A binder for this site on an archaeal nucleotidyltransferase domain-containing protein must satisfy two kinds of chemistry at once. The edge of a β-strand offers backbone hydrogen bonds, while the adjoining helix and loop mix nonpolar surface with charged side chains that are costly to bury unpaired.

The target sequence is: MLKKYLKGRVKALRERPKLIKSILDSIVDTFGDHVTVIVFGGRGCAEKLYSSEPRDLDLLVITDLDEHSLTEKIIKIKPRTLPLDLIVVNVKSFNRRDPLTEKMLSKSIVVYDGLKIFGGS

The starting binder is: MKVLEAKIEEGPNGKRILRLVVSEEEVPPEGRTRATFTLDKKTGKITPRIRIGEGDIDYKELLEIAKKYLN

A model of the two together, with the target as the first chain:
């Protein structure tokens, strides 16, 4: 009983960095220049992006596609065992000056900037 | 899909905010999905923020539930 529980937990920790890379790569490969993909929160720095902790992936996706269609497709890509905090916003509605958005971006990594929002200058 | 909690509040600038807790099946609390849907009453646009635990969720079904609560 205890041995099986510990083995399951060790496996989840080992797999989590791979699952993070997998979902990020899948989103970029699938949607390309239609998305800008940003990791924020606990993984929002280089040292933590692919770490085994924290448990959740906090993801902001800015898109020129329909937000609900993209949200549905990303949820279908999500590994079953990876908790996901997902925000999908249309580029036309994206406001960098919004206080909540500024807070998210203050500790974040732009994984892929397909819309050229951040890297064009 | 089972709605475990639903709260509606009026936000600033003509916004209506729905907070949902849902589950696809009997799951522990860490397997539940927590969702916030913000309706901009001026445009009719609904903006999602979804925290999905372990397991799967049918987003199309979740969105239809949210639309019913928001109107």
């Amino acid at each position: 009983m205890l041995k099986k529980y510990l083995k399951g937990r060790v496996k989840a920790l080992r797999e989590r960095p791979k699952l993070i890379k997998s979902i990020l790569d899948s989103i970029v490969d699938t949607f390309g220049d239609h998305v800008t993909v940003i990791v924020f929160g606990g993984r929002g720095c280089a040292e933590k992006l692919y770490s085994s902790e924290p448990r959740d992936l906090d993801l902001l996706v800015i898109t020129d596609l329909d937000e609900h269609s993209l949200t549905e497709k990303i949820i279908k890509i999500k590994p079953r065992t990876l908790p996901l905090d997902l925000i999908v916003v249309n580029v036309k509605s994206f406001n960098r000056r919004d206080p909540l958005t500024e807070k998210m971006l203050s500790k974040s990594i732009v994984v892929y900037d397909g819309l050229k929002i951040f890297g064009g200058s | 899909m089972k709605v475990l909690e639903a709260k509606i509040e009026e936000g600033p600038n003509g916004k209506r905010i729905l907070r949902l807790v849902v589950s696809e099946e009997e799951v522990p609390p860490e397997g539940r999905t927590r969702a916030t849907f913000t309706l901009d009453k001026k445009t009719g646009k609904i903006t999602p923020r979804i925290r999905i635990g372990e397991g799967d969720i049918d987003y199309k079904e979740l969105l239809e539930i949210a639309k019913k609560y928001l109107n």

All structures and effects here are computed, with each outcome drawn from a comparison of modelled interfaces and none from measurement. Each mutant is compared with the template, the best design so far, and replaces it only if it improves on it.

The binder's fourth strand pairs with the target's Leu84 and Leu86. The loop that follows meets the target's Lys78 to Thr81, and the binder's first helix rests against the target helix bearing His68, Thr71, Glu72 and Ile75.

With asparagine in place of Glu54, in the binder's loop, predicted affinity is essentially unchanged. The glutamate lies against the target's Thr81, whereas the shorter, neutral amide only grazes Arg80, Thr81 and Pro83. Neither the charge nor that packing seems important here.

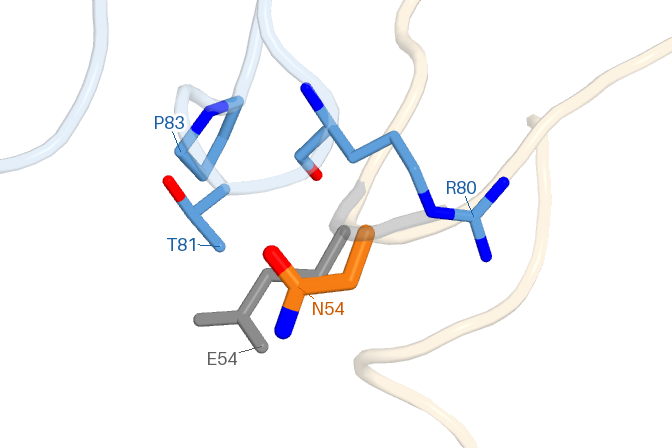
Asparagine (orange) in place of Glu54 (gray), with the target's Arg80, Thr81 and Pro83 in blue. In every panel, a dashed line is a polar contact in that particular model; the description keeps to bonds found in a majority of the models.

The mutant with glutamate in place of Ile52, on the pairing strand, is predicted to bind worse. It keeps the backbone bond to the target's Leu84 and the contact with Lys78, but loses Ile75, which the binder's Ile50 now touches. The loop also loses contacts with the target's Lys78 and Thr81. A carboxylate is probably a poor cover for this nonpolar patch.

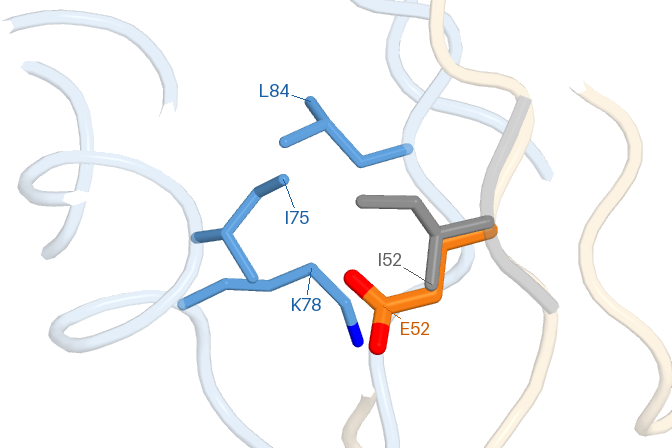
Glutamate in place of Ile52, with the target's Ile75, Lys78 and Leu84.

Valine in place of Ile46, lysine in place of Pro48 and leucine in place of Ile52 together leave predicted affinity about the same. Valine gives up the contacts with the target's His68. The new lysine reaches His68, Thr71 and the Val88 backbone and pairs with Glu67, which loses its salt bridge to the binder's Lys45. Leucine preserves the nonpolar contact with the target's Ile75. Gains and losses along the strand may cancel.

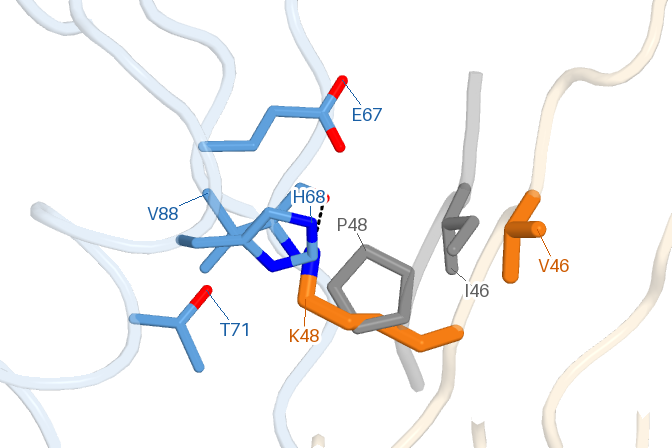
Lysine in place of Pro48 and valine in place of Ile46, with the target's Glu67, His68, Thr71 and Val88.

Arginine in place of the loop's Asp56 makes little difference to predicted binding. The aspartate hardly reaches the target's Arg80. Arginine hydrogen-bonds to the backbone of the target's Lys76 and Lys78, but lies against Arg80, where repulsion may offset the gain.

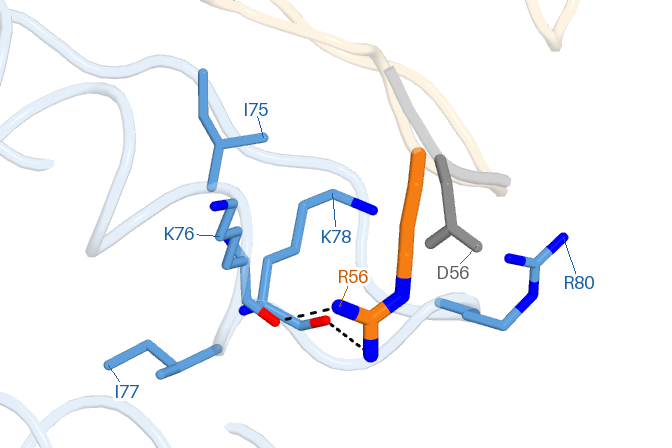
Arginine in place of Asp56, with the target's Lys76, Lys78 and Arg80.

With asparagine in place of both Gly53 and Glu54, and alanine in place of Gly55, predicted affinity increases. Asn53 keeps the backbone bond to the target's Lys78 and adds packing against Pro83. Asn54 shifts from Thr81 to a hydrogen bond with Arg80, while Ala55 loses the glycine's backbone bonds to the target. The binder's Pro48 also gains a backbone bond to the target's Val88. Replacing flexible glycines may help set the loop's shape, although no change can be credited individually, and Asn54 alone was neutral. This mutant becomes the template.

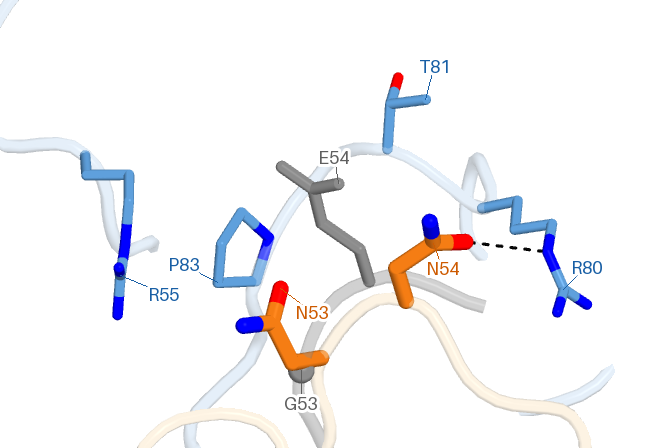
Asparagine in place of Gly53 and Glu54, with the target's Arg55, Arg80, Thr81 and Pro83.

A mutant with threonine in place of Lys45, arginine in place of Ile46 and histidine in place of Tyr59 is predicted to bind far worse. In the template, Lys45 makes only glancing contact, but Ile46 and the helix residue Tyr59 both engage the target's His68, and the tyrosine also covers Thr71, Glu72 and Ile75. Disturbing both may unseat the binder, though the mutant yields no reliable complex in which to check this.

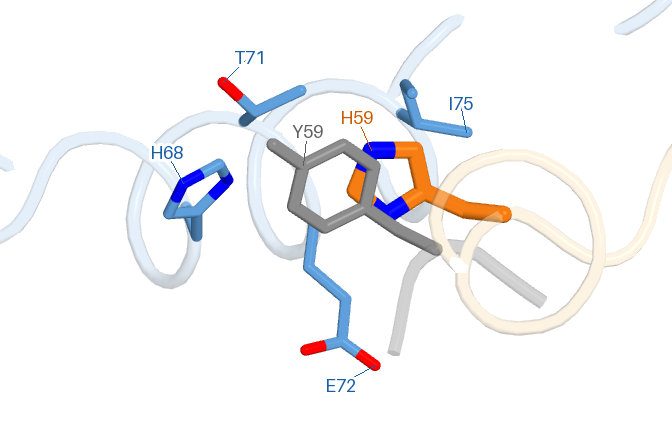
Histidine in place of Tyr59, with the target's His68, Thr71, Glu72 and Ile75.

Predicted affinity holds steady with alanine in place of Pro48. The proline's contacts with the target's His68 and Val88 give way to a light touch along Leu86 to Val88, and the binder's Asn54 gains a backbone bond to Arg80. The proline ring appears dispensable.

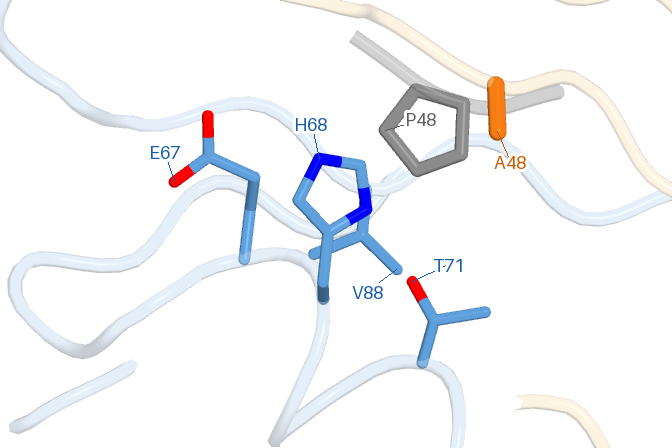
Alanine in place of Pro48, with the target's Glu67, His68, Thr71 and Val88.

Glutamine in place of Arg49, tyrosine in place of Asn54 and phenylalanine in place of Tyr59 decrease predicted affinity. The salt bridge from the binder's strand to the target's Asp85 becomes a neutral hydrogen bond. Tyr54 leaves the target's Arg80 for Arg9, Thr81 and Pro83. Phenylalanine covers the same helix residues as tyrosine but has no hydroxyl to bond with His68. Any of these polar losses could contribute.

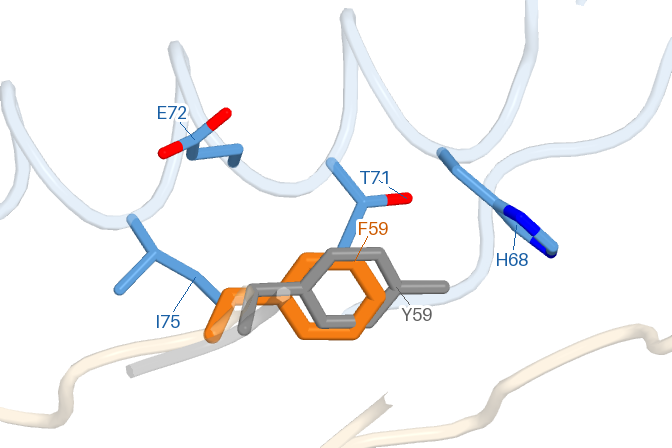
Phenylalanine in place of Tyr59, with the target's His68, Thr71, Glu72 and Ile75.

With phenylalanine in place of Ile50, in the middle of the pairing strand, predicted affinity decreases sharply. The backbone bond to the target's Leu86 survives and the ring adds contact with Thr71 and Ile75, yet the Pro48 bond to the target's Val88 and the Asn54 bond to its Arg80 disappear. The ring may be too bulky to let the binder seat fully.

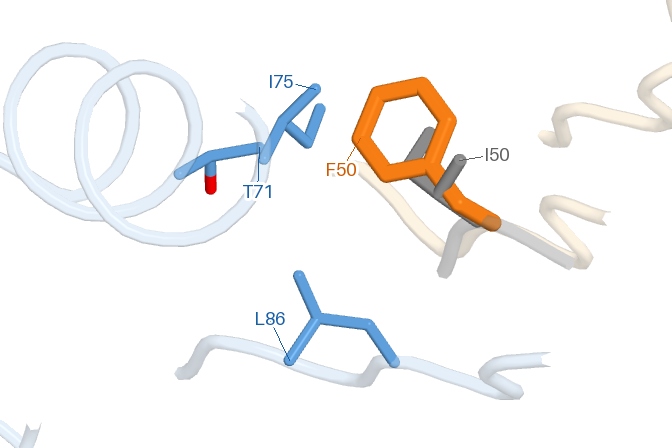
Phenylalanine in place of Ile50, with the target's Thr71, Ile75 and Leu86.

The mutant carrying leucine in place of Tyr59 is predicted to bind much worse. Leucine still touches the target's His68, Thr71 and Glu72, but neither reaches Ile75 nor hydrogen-bonds to His68. The more distant bonds to the target's Val88 and Arg80 are lost too, suggesting that tyrosine helps position the whole binder.

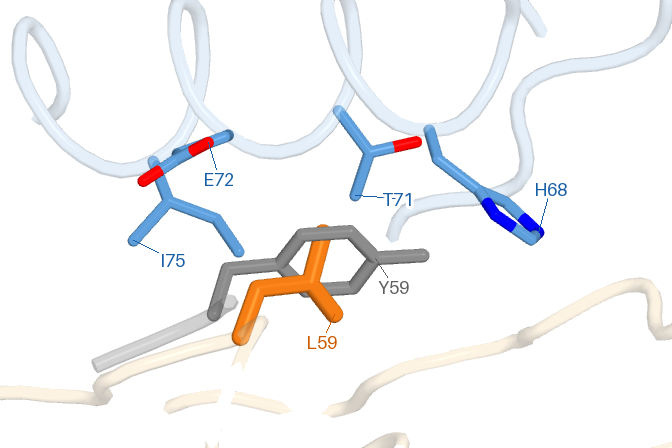
Leucine in place of Tyr59, with the target's His68, Thr71, Glu72 and Ile75.

Isoleucine in place of Arg49, alanine in place of Ile50 and glutamate in place of Tyr59 bring a large decrease in predicted affinity. No dependable complex emerges, so the explanation rests on the template. The changes remove the charge partner of the target's Asp85, shrink a central side chain and put a carboxylate near the target's Glu72.

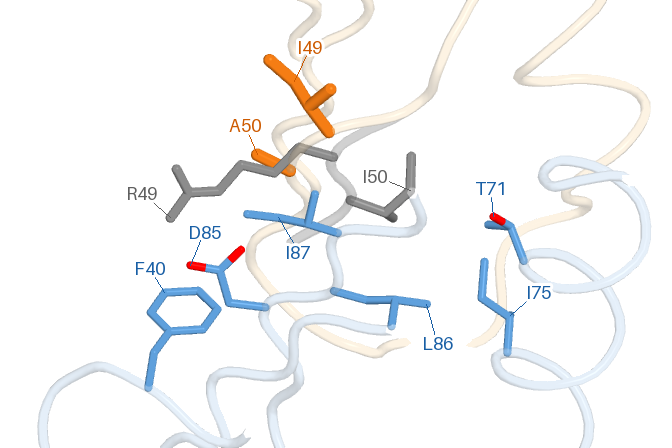
Isoleucine in place of Arg49 and alanine in place of Ile50, laid onto the template's pose, with the target's Thr71, Ile75, Asp85, Leu86 and Ile87.

With asparagine in place of the strand's Arg51, the binder is predicted to bind about as well as before. The arginine only brushes the target's Leu84 and Asp85, while asparagine hydrogen-bonds to Asp85. The new bond may add little because the binder's Arg49 already pairs with that carboxylate.

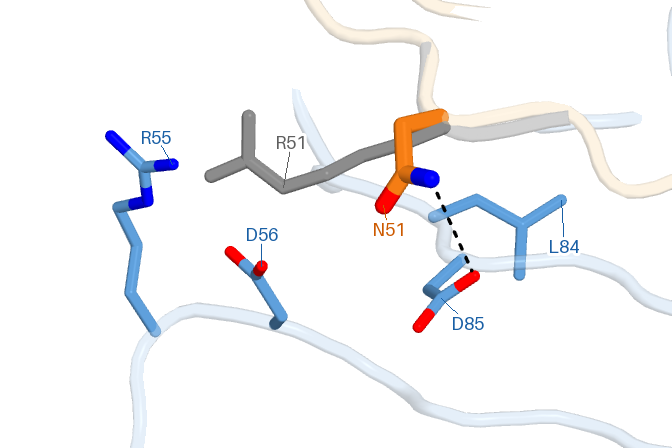
Asparagine in place of Arg51, with the target's Arg55, Asp56, Leu84 and Asp85.

Predicted affinity decreases steeply with isoleucine in place of Tyr59. The branched side chain keeps the target's Glu72 and Ile75 but loses His68 and Thr71, and the bonds to Val88 and Arg80 again vanish. Like leucine, it covers only part of the tyrosine's footprint, so nonpolar character alone seems insufficient.

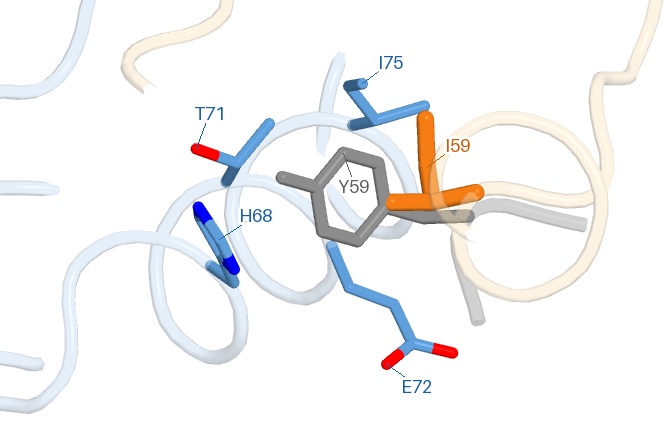
Isoleucine in place of Tyr59, with the target's His68, Thr71, Glu72 and Ile75.

Valine in place of Arg49, histidine in place of Asn53 and lysine in place of the helix residue Leu63 give a mutant predicted to bind far worse. Packing persists against the target's Ile87, Pro83 and His68, respectively. However, the salt bridge to its Asp85 is gone, as are hydrogen bonds to Lys78, Arg80 and Val88. The missing salt bridge is a plausible cause, but it is not isolated.

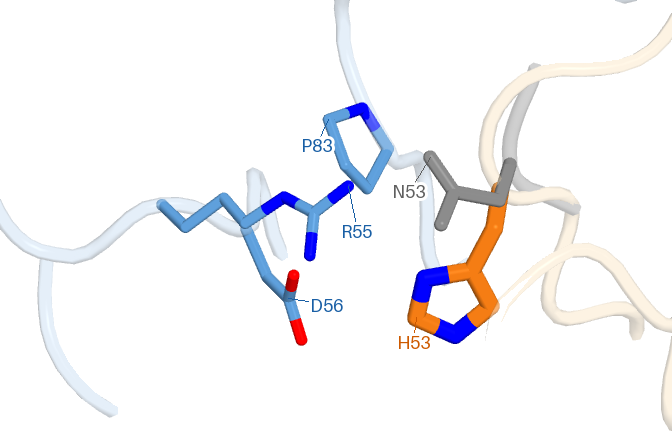
Histidine in place of Asn53, with the target's Arg55, Asp56 and Pro83.

With phenylalanine in place of Thr47, leucine in place of Arg51 and arginine in place of Lys60, predicted affinity decreases. Arg60 turns simple packing against the target's Glu72 into a salt bridge and hydrogen-bonds to Ser69, while Leu51 rests on Asp85. Phe47 trades the target's Val89 for Ser93, and the bonds to Val88 and Arg80 are lost. Poorer seating of the strand and loop may outweigh the gains on the helix.

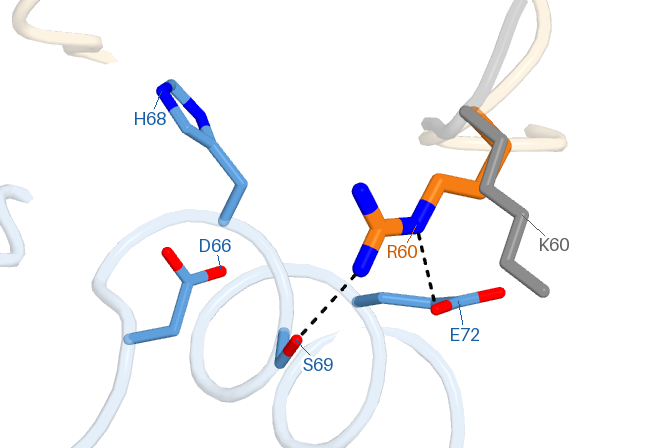
Arginine in place of Lys60, with the target's Asp66, His68, Ser69 and Glu72.

With tyrosine in place of Gly31, in another binder loop, predicted affinity increases. Neither residue makes lasting contact with the target. The binder's Asn54 gains a backbone bond to the target's Arg80, while Asn53 loses its bond to Lys78 and Ile57 leaves Ile75. Similar shifts accompanied the neutral Ala48 mutant, so the contacts do not explain the gain, which may be indirect. The change is kept.

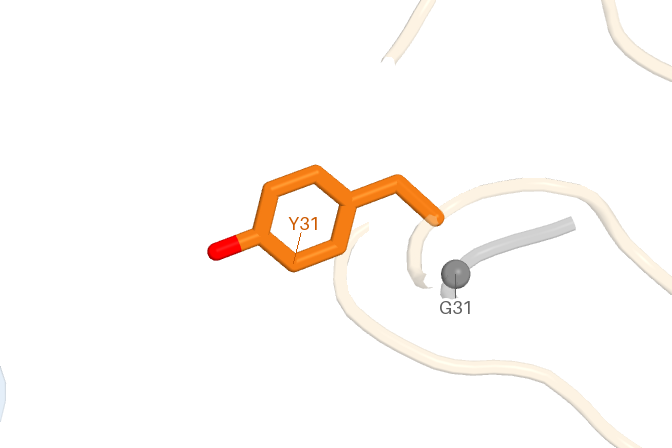
Tyrosine in place of Gly31, with no target residue near enough to be drawn.

This mutant is the best design overall. It carries Tyr31, Asn53, Asn54 and Ala55, has a confidently modelled interface, and is predicted to bind far better than the starting binder.

Its sequence is: MKVLEAKIEEGPNGKRILRLVVSEEEVPPEYRTRATFTLDKKTGKITPRIRINNADIDYKELLEIAKKYLN

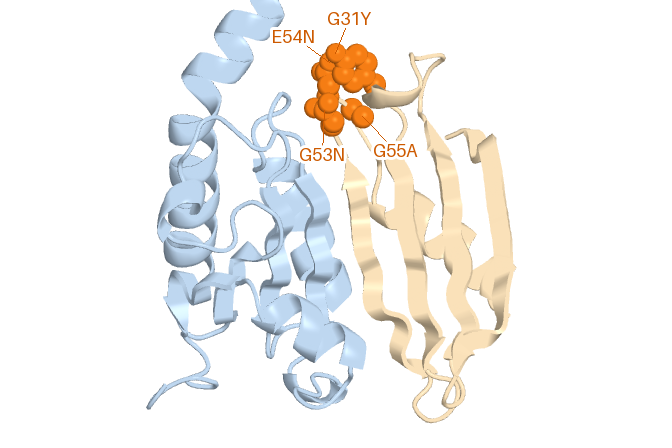
The final complex, with the target in pale blue, the binder in pale orange and the side chains that differ from the start as orange spheres.

The predictions favor a binder whose strand pairs with the target's Leu84 to Val88 while its helix covers His68 to Ile75. On the binder, they favor tyrosine at 59, whose ring spans the target helix and whose hydroxyl can bond to His68, and medium-sized aliphatic side chains at 50 and 52, near the target's Ile75. Arginine at 49, opposite the target's Asp85, appears worth keeping, although it was only replaced alongside other changes. The Asn53, Asn54 and Ala55 loop is favored as a unit beside the target's Arg80 and Pro83, as is tyrosine at 31 for reasons that remain unclear. Binder positions 48, 51 and 56 tolerate the single changes tried. The predictions argue against aliphatic replacements at 59, a bulky ring at 50, a negative charge at 52, and new side-chain contacts made at the expense of the strand and loop's hydrogen bonds to the target.